Side-chain substitutions in a nanobody designed against L-rhamnose mutarotase

The starting design was a 126-residue nanobody (VHH) that sat against a Rhizobiaceae L-rhamnose mutarotase mainly through CDR3, with support from CDR2. All structures and binding outcomes described here were computed, and none was measured.

Target sequence: MGSTKAFLLRIRQGKIAEYKRRHAQIWPEMVEALEQLGYRHYDIFVHEDSGCVFGHVLIDSTVTGQADHPTILRWRAYMADVLEMDGDLPVQEALEKVFALSHHV

Starting design: QVQLVESGGGLVQAGDSLRLSCAASGRTRSIEAMAWFRQAPGKEREFVAAIFWLDGDTYYADSVRGRFTISKDNAKNTVNLRMNSLKSEDTAIYYCAALRYLYGLLVFFESNYRYWGQGTQVTVSS

Co-folded model of the target and the binder:
């Protein structure tokens, strides 16, 4: 069971190609970590003119980790030079779901 | 800057219920989730429950699922943790935490939480 959520990130100026390359060459252990953490569907969209990134995910809310996953923390640090950051966290905004066509249509 | 103040801790007997409350003040508009973590003596701090601010979705650690309920009051910027059927292993300092950036939607990641209360002690005697 899960629910869909969306978020917004911003790529640093001049870093769109590098952002795309790193995701095209995503670490196999990063894919495994996402699966272990309940990610069942995960699309990432880039709007190049603005440098905005939109994520749309389905996460199984019954799956919880025991602690911060070390692979996720390594990926976050690895991406720090391409994403807008506030300290050691990427600036990421939750997006409000305003319409869903997935139940009782 | 966000300040979090927990209340409601205490000494109870196994099987009892207890309600914790956490009030957020300051620049609370940027909060995207609030959570409870706990730390038992000699153990690492662990996730208990979280609530997404925008849609109200909740997440629970397996050890508390079905016994604990997290809820929020948007008007007062508070979250509550109703703890039923308490066990001695629930004894811990309970910390309220707030997360500004919902990176990876990982509400159980302690490192995503920027704001922390000072904690409130819950002791469950058998």
């Amino acid at each position: 069971m899960g629910s869909t959520k969306a978020f917004l990130l911003r790529i640093r100026q001049g870093k769109i190609a590098e952002y795309k390359r790193r995701h095209a060459q995503i670490w196999p252990e990063m894919v495994e970590a996402l699966e272990q953490l309940g990610y069942r569907h995960y699309d990432i969209f880039v709007h190049e003119d603005s440098g905005c990134v939109f994520g749309h995910v389905l996460i199984d809310s019954t799956v919880t980790g025991q602690a911060d996953h070390p692979t996720i923390l390594r990926w976050r640090a690895y991406m720090a030079d391409v994403l807008e950051m506030d300290g050691d966290l990427p600036v990421q905004e939750a997006l409000e779901k305003v319409f869903a066509l997935s139940h009782h249509v | 800057q966000v300040q979090l103040v927990e209340s409601g801790g205490g000494l109870v007997q196994a099987g009892d219920s207890l309600r914790l409350s956490c009030a957020a003040s300051g620049r609370t508009r940027s909060i995207e989730a609030m959570a409870w973590f706990r730390q038992a003596p000699g153990k690492e701090r662990e996730f208990v429950a979280a609530i997404f601010w925008l849609d109200g979705d909740t997440y629970y650690a397996d050890s508390v699922r079905g016994r604990f309920t997290i809820s929020k009051d948007n008007a007062k910027n508070t979250v509550n943790l109703r703890m039923n059927s308490l066990k001695s292993e629930d004894t811990a300092i309970y910390y309220c935490a707030a997360l500004r950036y919902l990176y990876g939607l990982l509400v159980f990641f302690e490192s995503n939480y920027r704001y922390w209360g000072q904690g409130t002690q819950v002791t469950v005697s058998s």

Residues are numbered sequentially along each chain, without an antibody scheme. In CDR3, L105, L106, F108 and F109 covered a largely hydrophobic surface that included target F7, L37, Y39, V57, I59 and I72. In CDR2, D55 and D57 formed salt bridges with target K5. Each trial modified the best design so far, termed the parent, and its substitutions were carried forward only where stated.

Trial 1 introduced F108→N/S111→H. F108 had rested on target L37, T64 and G65, while S111 hydrogen-bonded to target D68 and R76. The modelled complex seemed far more loosely bound. No reliable pose emerged, perhaps because hydrophobic cover and a compact hydrogen-bonding side chain were removed together.

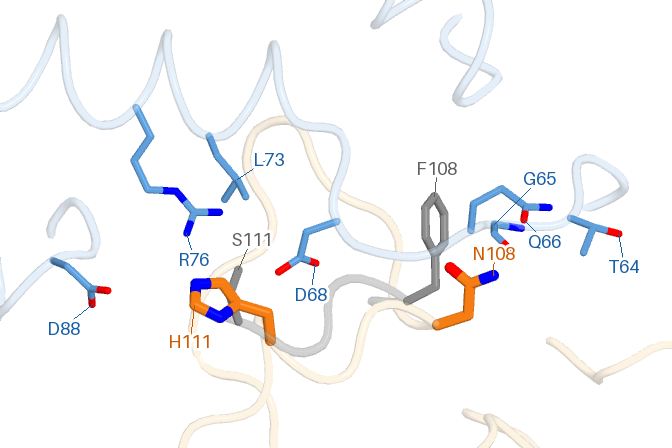
F108→N/S111→H near target T64, G65, D68 and R76, with old side chains in gray, new ones in orange and target residues in blue. Here and below, any dashes link polar atoms that lie close in one sampled model; the text counts only contacts that most of the models share.

Trial 2, D55→E/F109→Y, altered a salt-bridge partner of target K5 and a ring lying against target L37, D68, H69 and I72. Predicted affinity turned out much lower. The binder could not be placed confidently, suggesting that even an added methylene or hydroxyl can be hard to accommodate.

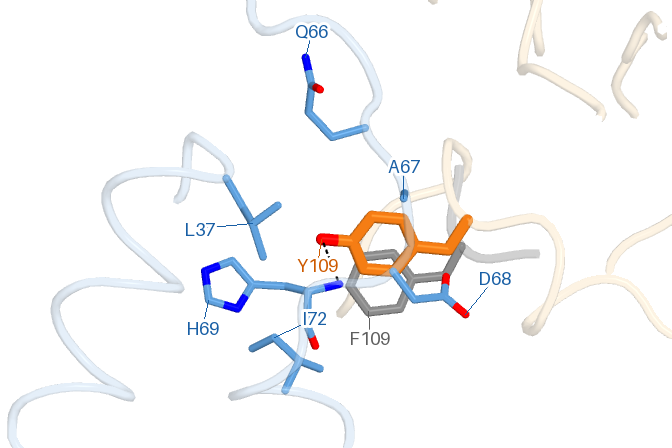
F109→Y beside target L37, D68, H69 and I72.

In trial 3, Y103→V/F108→L replaced the ring touching target R76, P90 and Q92 and the ring over target L37. The pair seemed to hurt predicted binding severely. The pose was uncertain, but smaller aliphatic groups may have covered these surfaces less well.

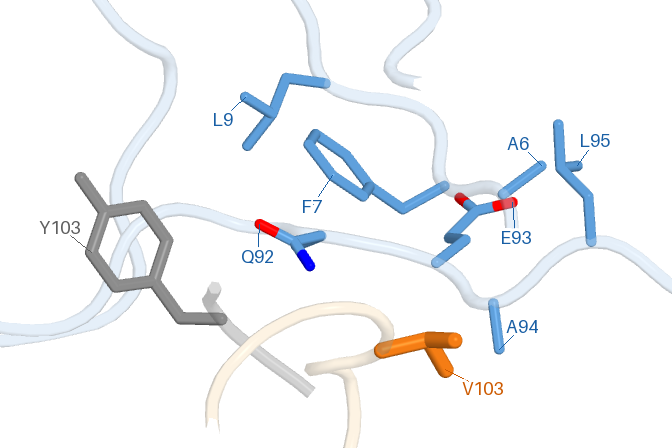
Y103→V laid onto the parent's pose, with target F7, L9 and Q92.

Trial 4 tested L105→D/L106→Y. The first leucine had contacted target K5, F7, V57 and I59, and the second target L37 and Y39. Binding dropped, according to the model. No dependable pose was found, though burying aspartate among hydrophobic residues would plausibly be costly.

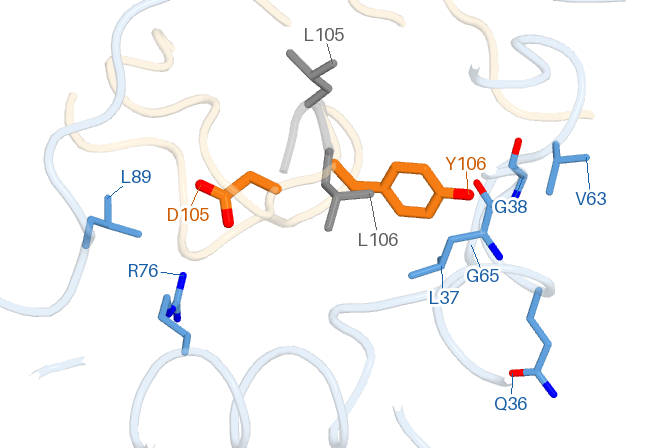
L105→D/L106→Y laid onto the parent's pose, with target L37, G38 and V63.

Trial 5 changed the same leucines through L105→F/L106→W. The modelled complex seemed more tightly bound, and this variant became the parent. F105 kept the leucine's partners and added target A6. W106 additionally reached target L34 and I72 and hydrogen-bonded to the backbone of L37. Fuller packing against both strands and helices probably outweighed a lost hydrogen bond between binder Y101 and target D86.

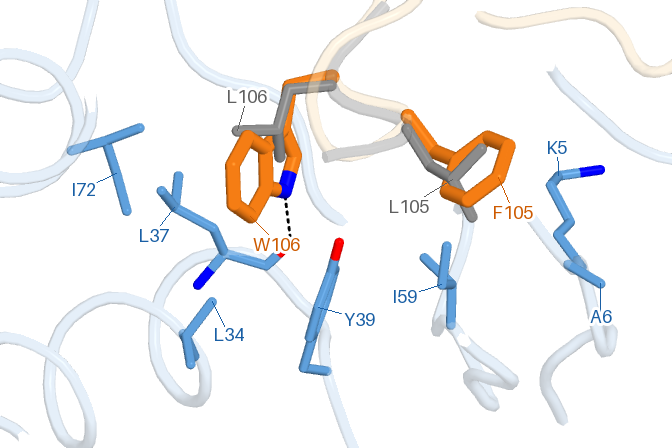
L105→F/L106→W among target K5, A6, L34, L37, Y39, I59 and I72.

In trial 6, Y101→N/G104→R replaced a tyrosine lying on target D86, V91 and Q92 and a glycine whose backbone bonded to target Y39. Computed affinity was far lower. No convincing pose remained, possibly because arginine could not fit where the loop approached the target so closely.

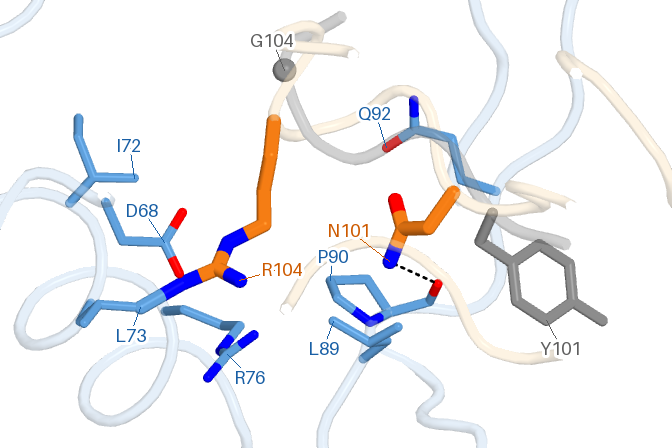
Y101→N/G104→R with target I72, R76, P90 and Q92.

Trial 7, G104→S/F108→A, changed that glycine and the ring spanning target L37, T64 and G65. The substitutions seemed to weaken predicted binding. S104 preserved the backbone bond to target Y39, whereas A108 touched only target G65. Reduced packing was a likely cause, although serine may have contributed.

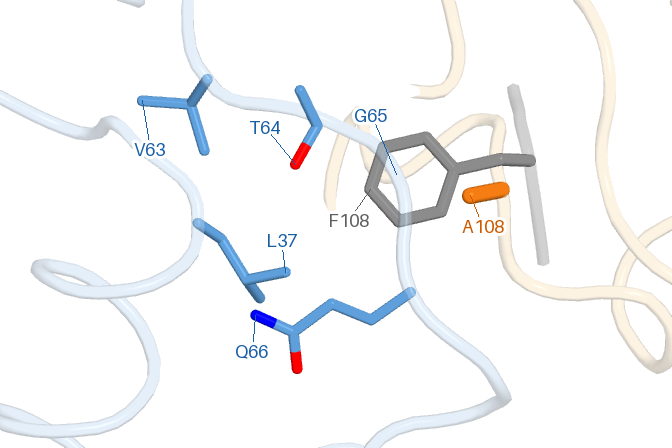
F108→A beside target L37, T64 and G65.

Trial 8 applied F108→Q/F109→T to the two rings sharing target L37 and the loop from T64 to H69. Modelled binding fell sharply. The binder had no well-defined position, consistent with this patch needing nonpolar cover.

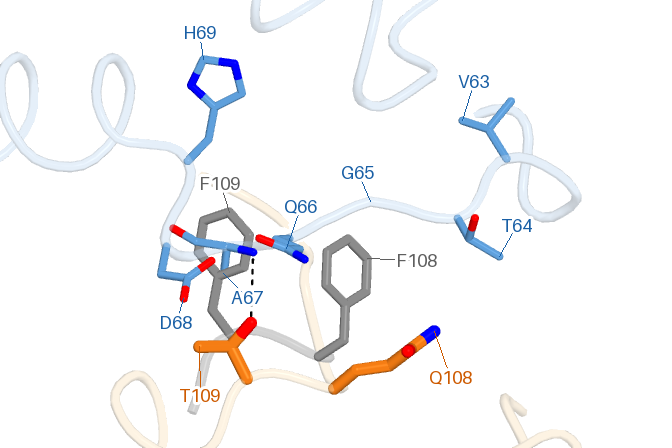
F108→Q/F109→T along the target loop from V63 to H69.

Trial 9 introduced E32→Y/Y101→R. E32 had touched target A94 and bonded to its backbone, while Y101 lay on target D86, V91 and Q92. The predicted complex seemed tighter, and both substitutions entered the parent. Y32 retained the packing without the hydrogen bond, and R101 formed a salt bridge with target D86. Binder framework residues F47 and R65 also gained contacts with target T64 and T62, respectively. Charge complementarity may have helped, but its contribution was not isolated.

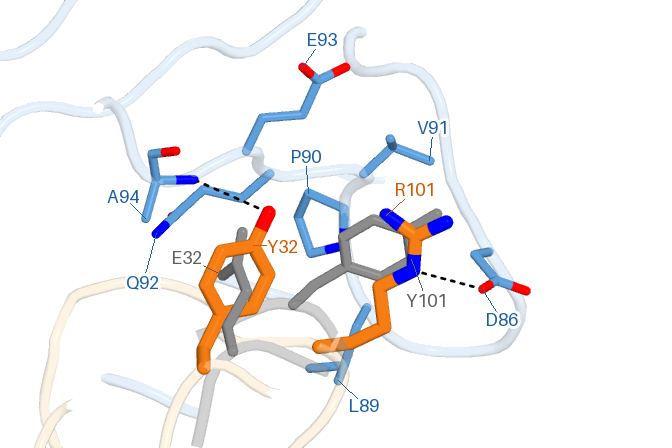
E32→Y/Y101→R with target D86, V91, Q92 and A94.

In trial 10, L102→Q/Y103→W changed a leucine that grazed target Q92 and a tyrosine now resting on target L9, R76 and P90. Predicted affinity proved much lower. Q102 only brushed target P90 and Q92, while W103 lay against target I72, W75, R76 and P90, no longer meeting L9. These shifts did not clearly explain so large a decline.

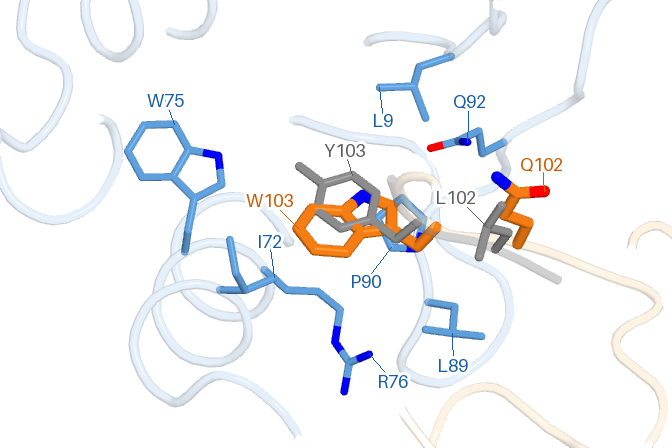
L102→Q/Y103→W with target L9, I72, W75, R76, P90 and Q92.

Trial 11, F52→Y/W106→L, altered a ring on target K5 and the tryptophan touching target L34, L37, Y39 and I72. The pair appeared to hurt modelled binding. Y52 still met target K5, but L106 lacked the contacts with target L34 and I72 and the backbone bond to L37. This pointed to the value of the indole, without excluding a cost from Y52.

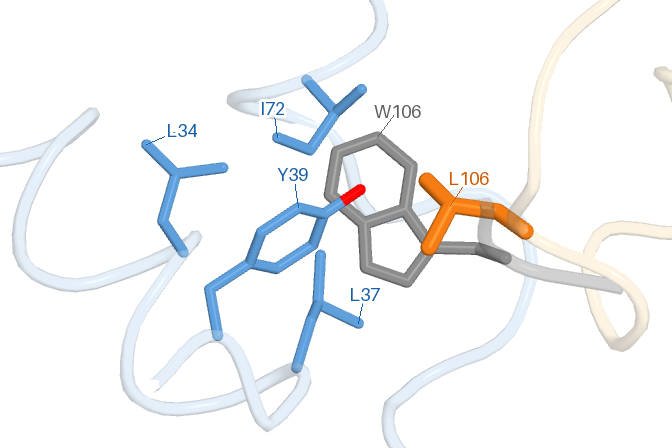
W106→L among target L34, L37, Y39 and I72.

Trial 12 tested L99→K/Y103→W. L99 had no persistent target contact, and Y103 touched target L9, R76 and P90. Binding rose in the model, making this variant the parent. W103 kept those partners, added target L83 and made a backbone hydrogen bond to target Q92, while K99 formed no lasting contact. The contrast with trial 10 suggested that tryptophan's fit depended on its neighbours, whether through retention of binder L102 or an indirect effect of K99.

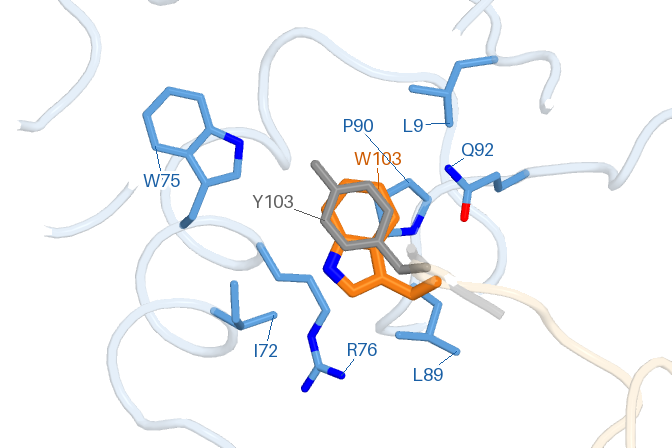
Y103→W with target L9, R76, P90 and Q92.

In trial 13, Y59→D/F105→I replaced a tyrosine on target S61 and the ring seated on target K5, A6, F7, V57 and I59. The computed complex seemed much looser. Its pose was unresolved, though β-branched isoleucine may have suited the strand surface less well than leucine or phenylalanine.

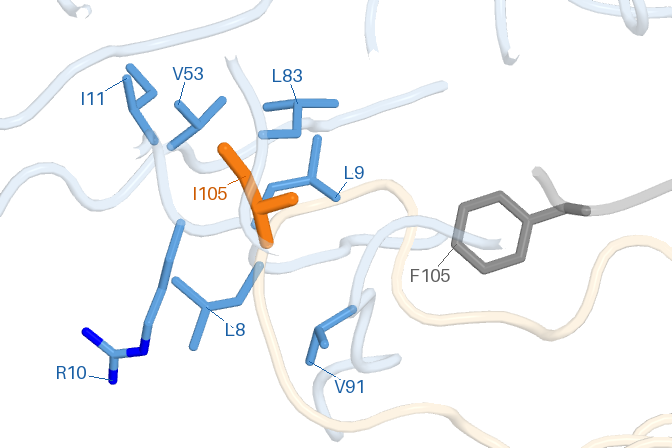
F105→I laid onto the parent's pose, with target L9, L83 and V91.

Trial 14 introduced R101→K/F108→Y. In the parent, R101 bonded to the backbone of target D86, paired with target D88 and touched target L89, while F108 covered target L37, T64 and G65. Expected affinity came out far lower. K101 merely skimmed target Q92 and E93. Y108 lost target T64 and bonded to the backbone of target L37, while binder W106 lost its own bond there. Both disengagement from the acidic loop and competition for that backbone were plausible causes.

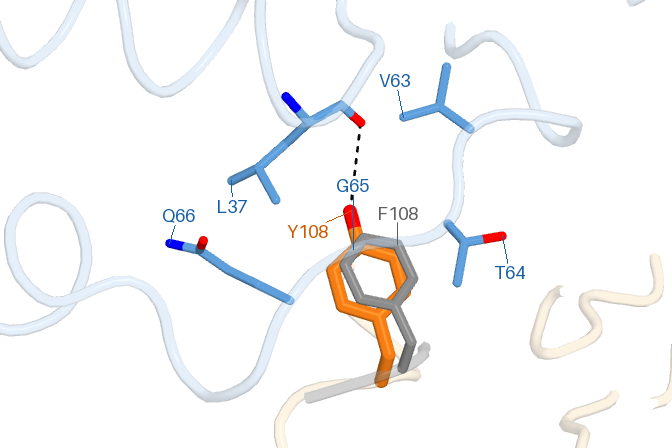
F108→Y beside target L37, T64 and G65.

Trial 15, Y32→N/R101→V, replaced the ring on target A94 and the arginine engaging target D86, D88 and L89. The substitutions seemed very harmful to predicted binding. N32 scarcely reached target A94, V101 only brushed target Q92 and A94, and framework contacts with target T64 and Q66 disappeared. New bonds from binder R100 and R114 to target D86 apparently could not compensate.

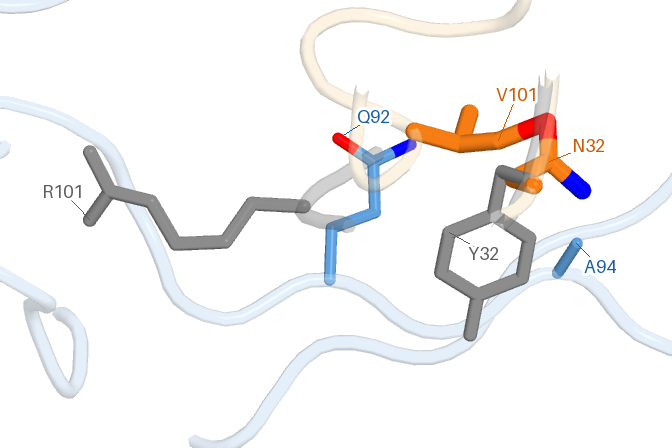
Y32→N/R101→V near target Q92 and A94, with the parent laid onto the variant's pose.

In trial 16, L102→R/G104→L changed a leucine lying on target Q92 and A94 and the glycine whose backbone now bonded to target Q92. Calculated binding dropped steeply. No trustworthy pose was obtained, and crowding at binder position 104 was again a possible reason.

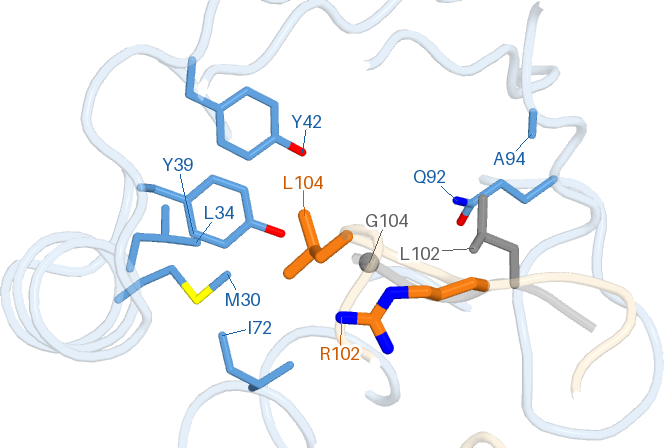
L102→R/G104→L with target L34, Y39, Q92 and A94.

Trial 17 applied Y32→W/F105→Y to the ring on target A94 and the ring on target K5, A6, F7, V57 and I59. The modelled complex seemed far less tightly bound. W32 stayed on target A94, while Y105 bonded to the backbone of target A6 but ceased packing against A6 and F7. Binder R101 also lost its bonds to target D86 and D88. The new hydroxyl may have unsettled CDR3 despite finding a partner.

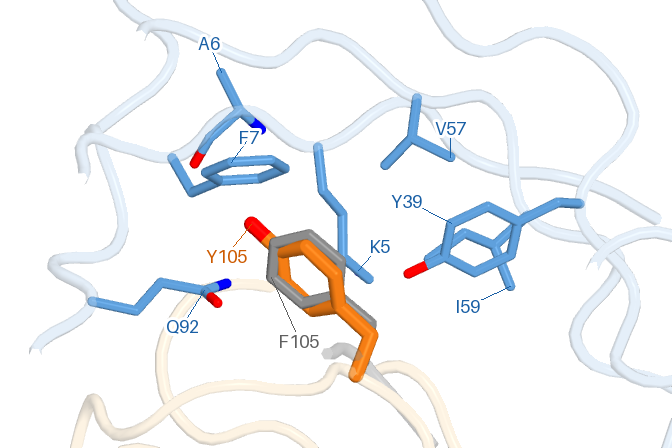
F105→Y among target K5, A6, F7, V57 and I59.

Trial 18 tested E110→H/S111→R. E110 had only grazed target D68, whereas S111 bonded to it through both backbone and side chain. Predicted affinity turned out much lower. The binder's placement was uncertain, but arginine, despite its complementary charge, may have been too long to reproduce serine's close bonding.

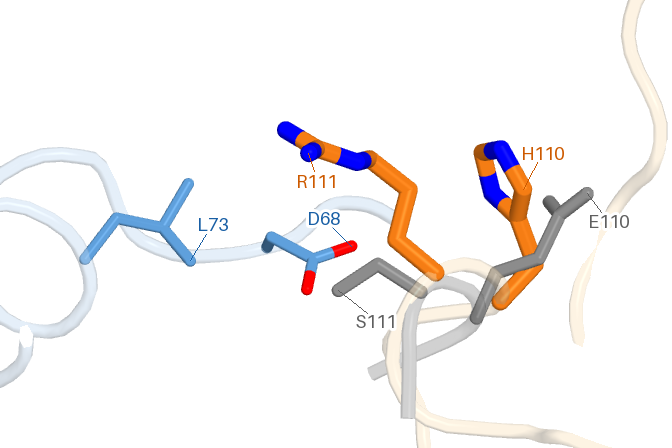
E110→H/S111→R laid onto the parent's pose, with target D68 and L73.

In trial 19, F105→Y/F109→D altered the ring on the target's strands and the ring against target L37, D68, H69 and I72. The pair seemed to damage computed binding greatly. No credible pose resulted, possibly because both sites became more polar and aspartate would be repelled by target D68.

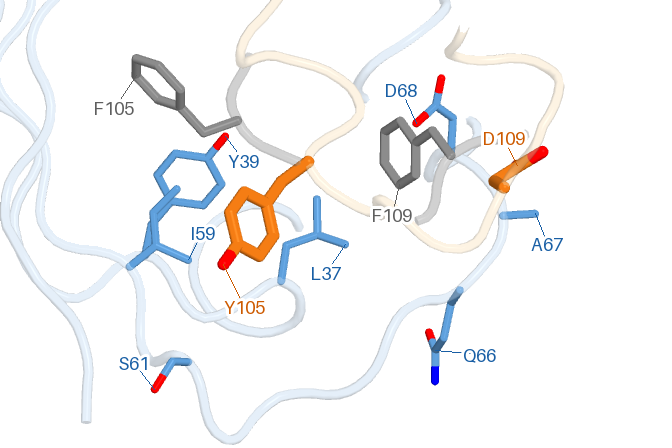
F105→Y/F109→D with target L37, Y39, I59 and D68.

The best design overall came from trial 12. It carried E32→Y/L99→K/Y101→R/Y103→W/L105→F/L106→W, had a confidently modelled interface and was predicted to bind far better than the starting design.

Final design: QVQLVESGGGLVQAGDSLRLSCAASGRTRSIYAMAWFRQAPGKEREFVAAIFWLDGDTYYADSVRGRFTISKDNAKNTVNLRMNSLKSEDTAIYYCAAKRRLWGFWVFFESNYRYWGQGTQVTVSS

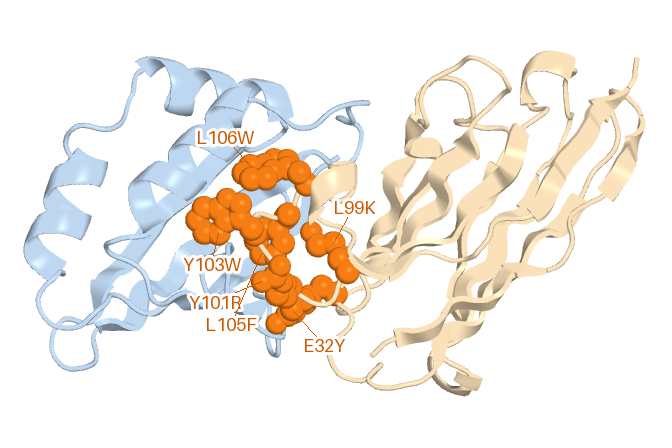
The whole final complex, with the target in pale blue, the binder in pale orange and side chains differing from the start as orange spheres.

Because substitutions were made in pairs, preferences at single positions remained inferences. Above all, the predictions favored an aromatic CDR3. Phenylalanine at 105 suited the strand surface at target F7, V57 and I59. Tryptophan at 106 spanned target L34, L37, Y39 and I72 while bonding to the backbone, and phenylalanines at 108 and 109 covered target L37 and the nearby loop. Tryptophan at 103 fitted against target L9, R76, L83 and P90 when accompanied by binder L102 and K99.

Around this core, the predictions favored arginine at 101 facing target D86 and D88, tyrosine at 32 on target A94, glycine at 104, serine at 111 beside target D68, and retention of the CDR2 aspartates at target K5. They argued against bulky replacements at 104 or 111, against shortening R101, and against making the phenylalanines at 105, 108 or 109 smaller or more polar, even by the single hydroxyl of tyrosine.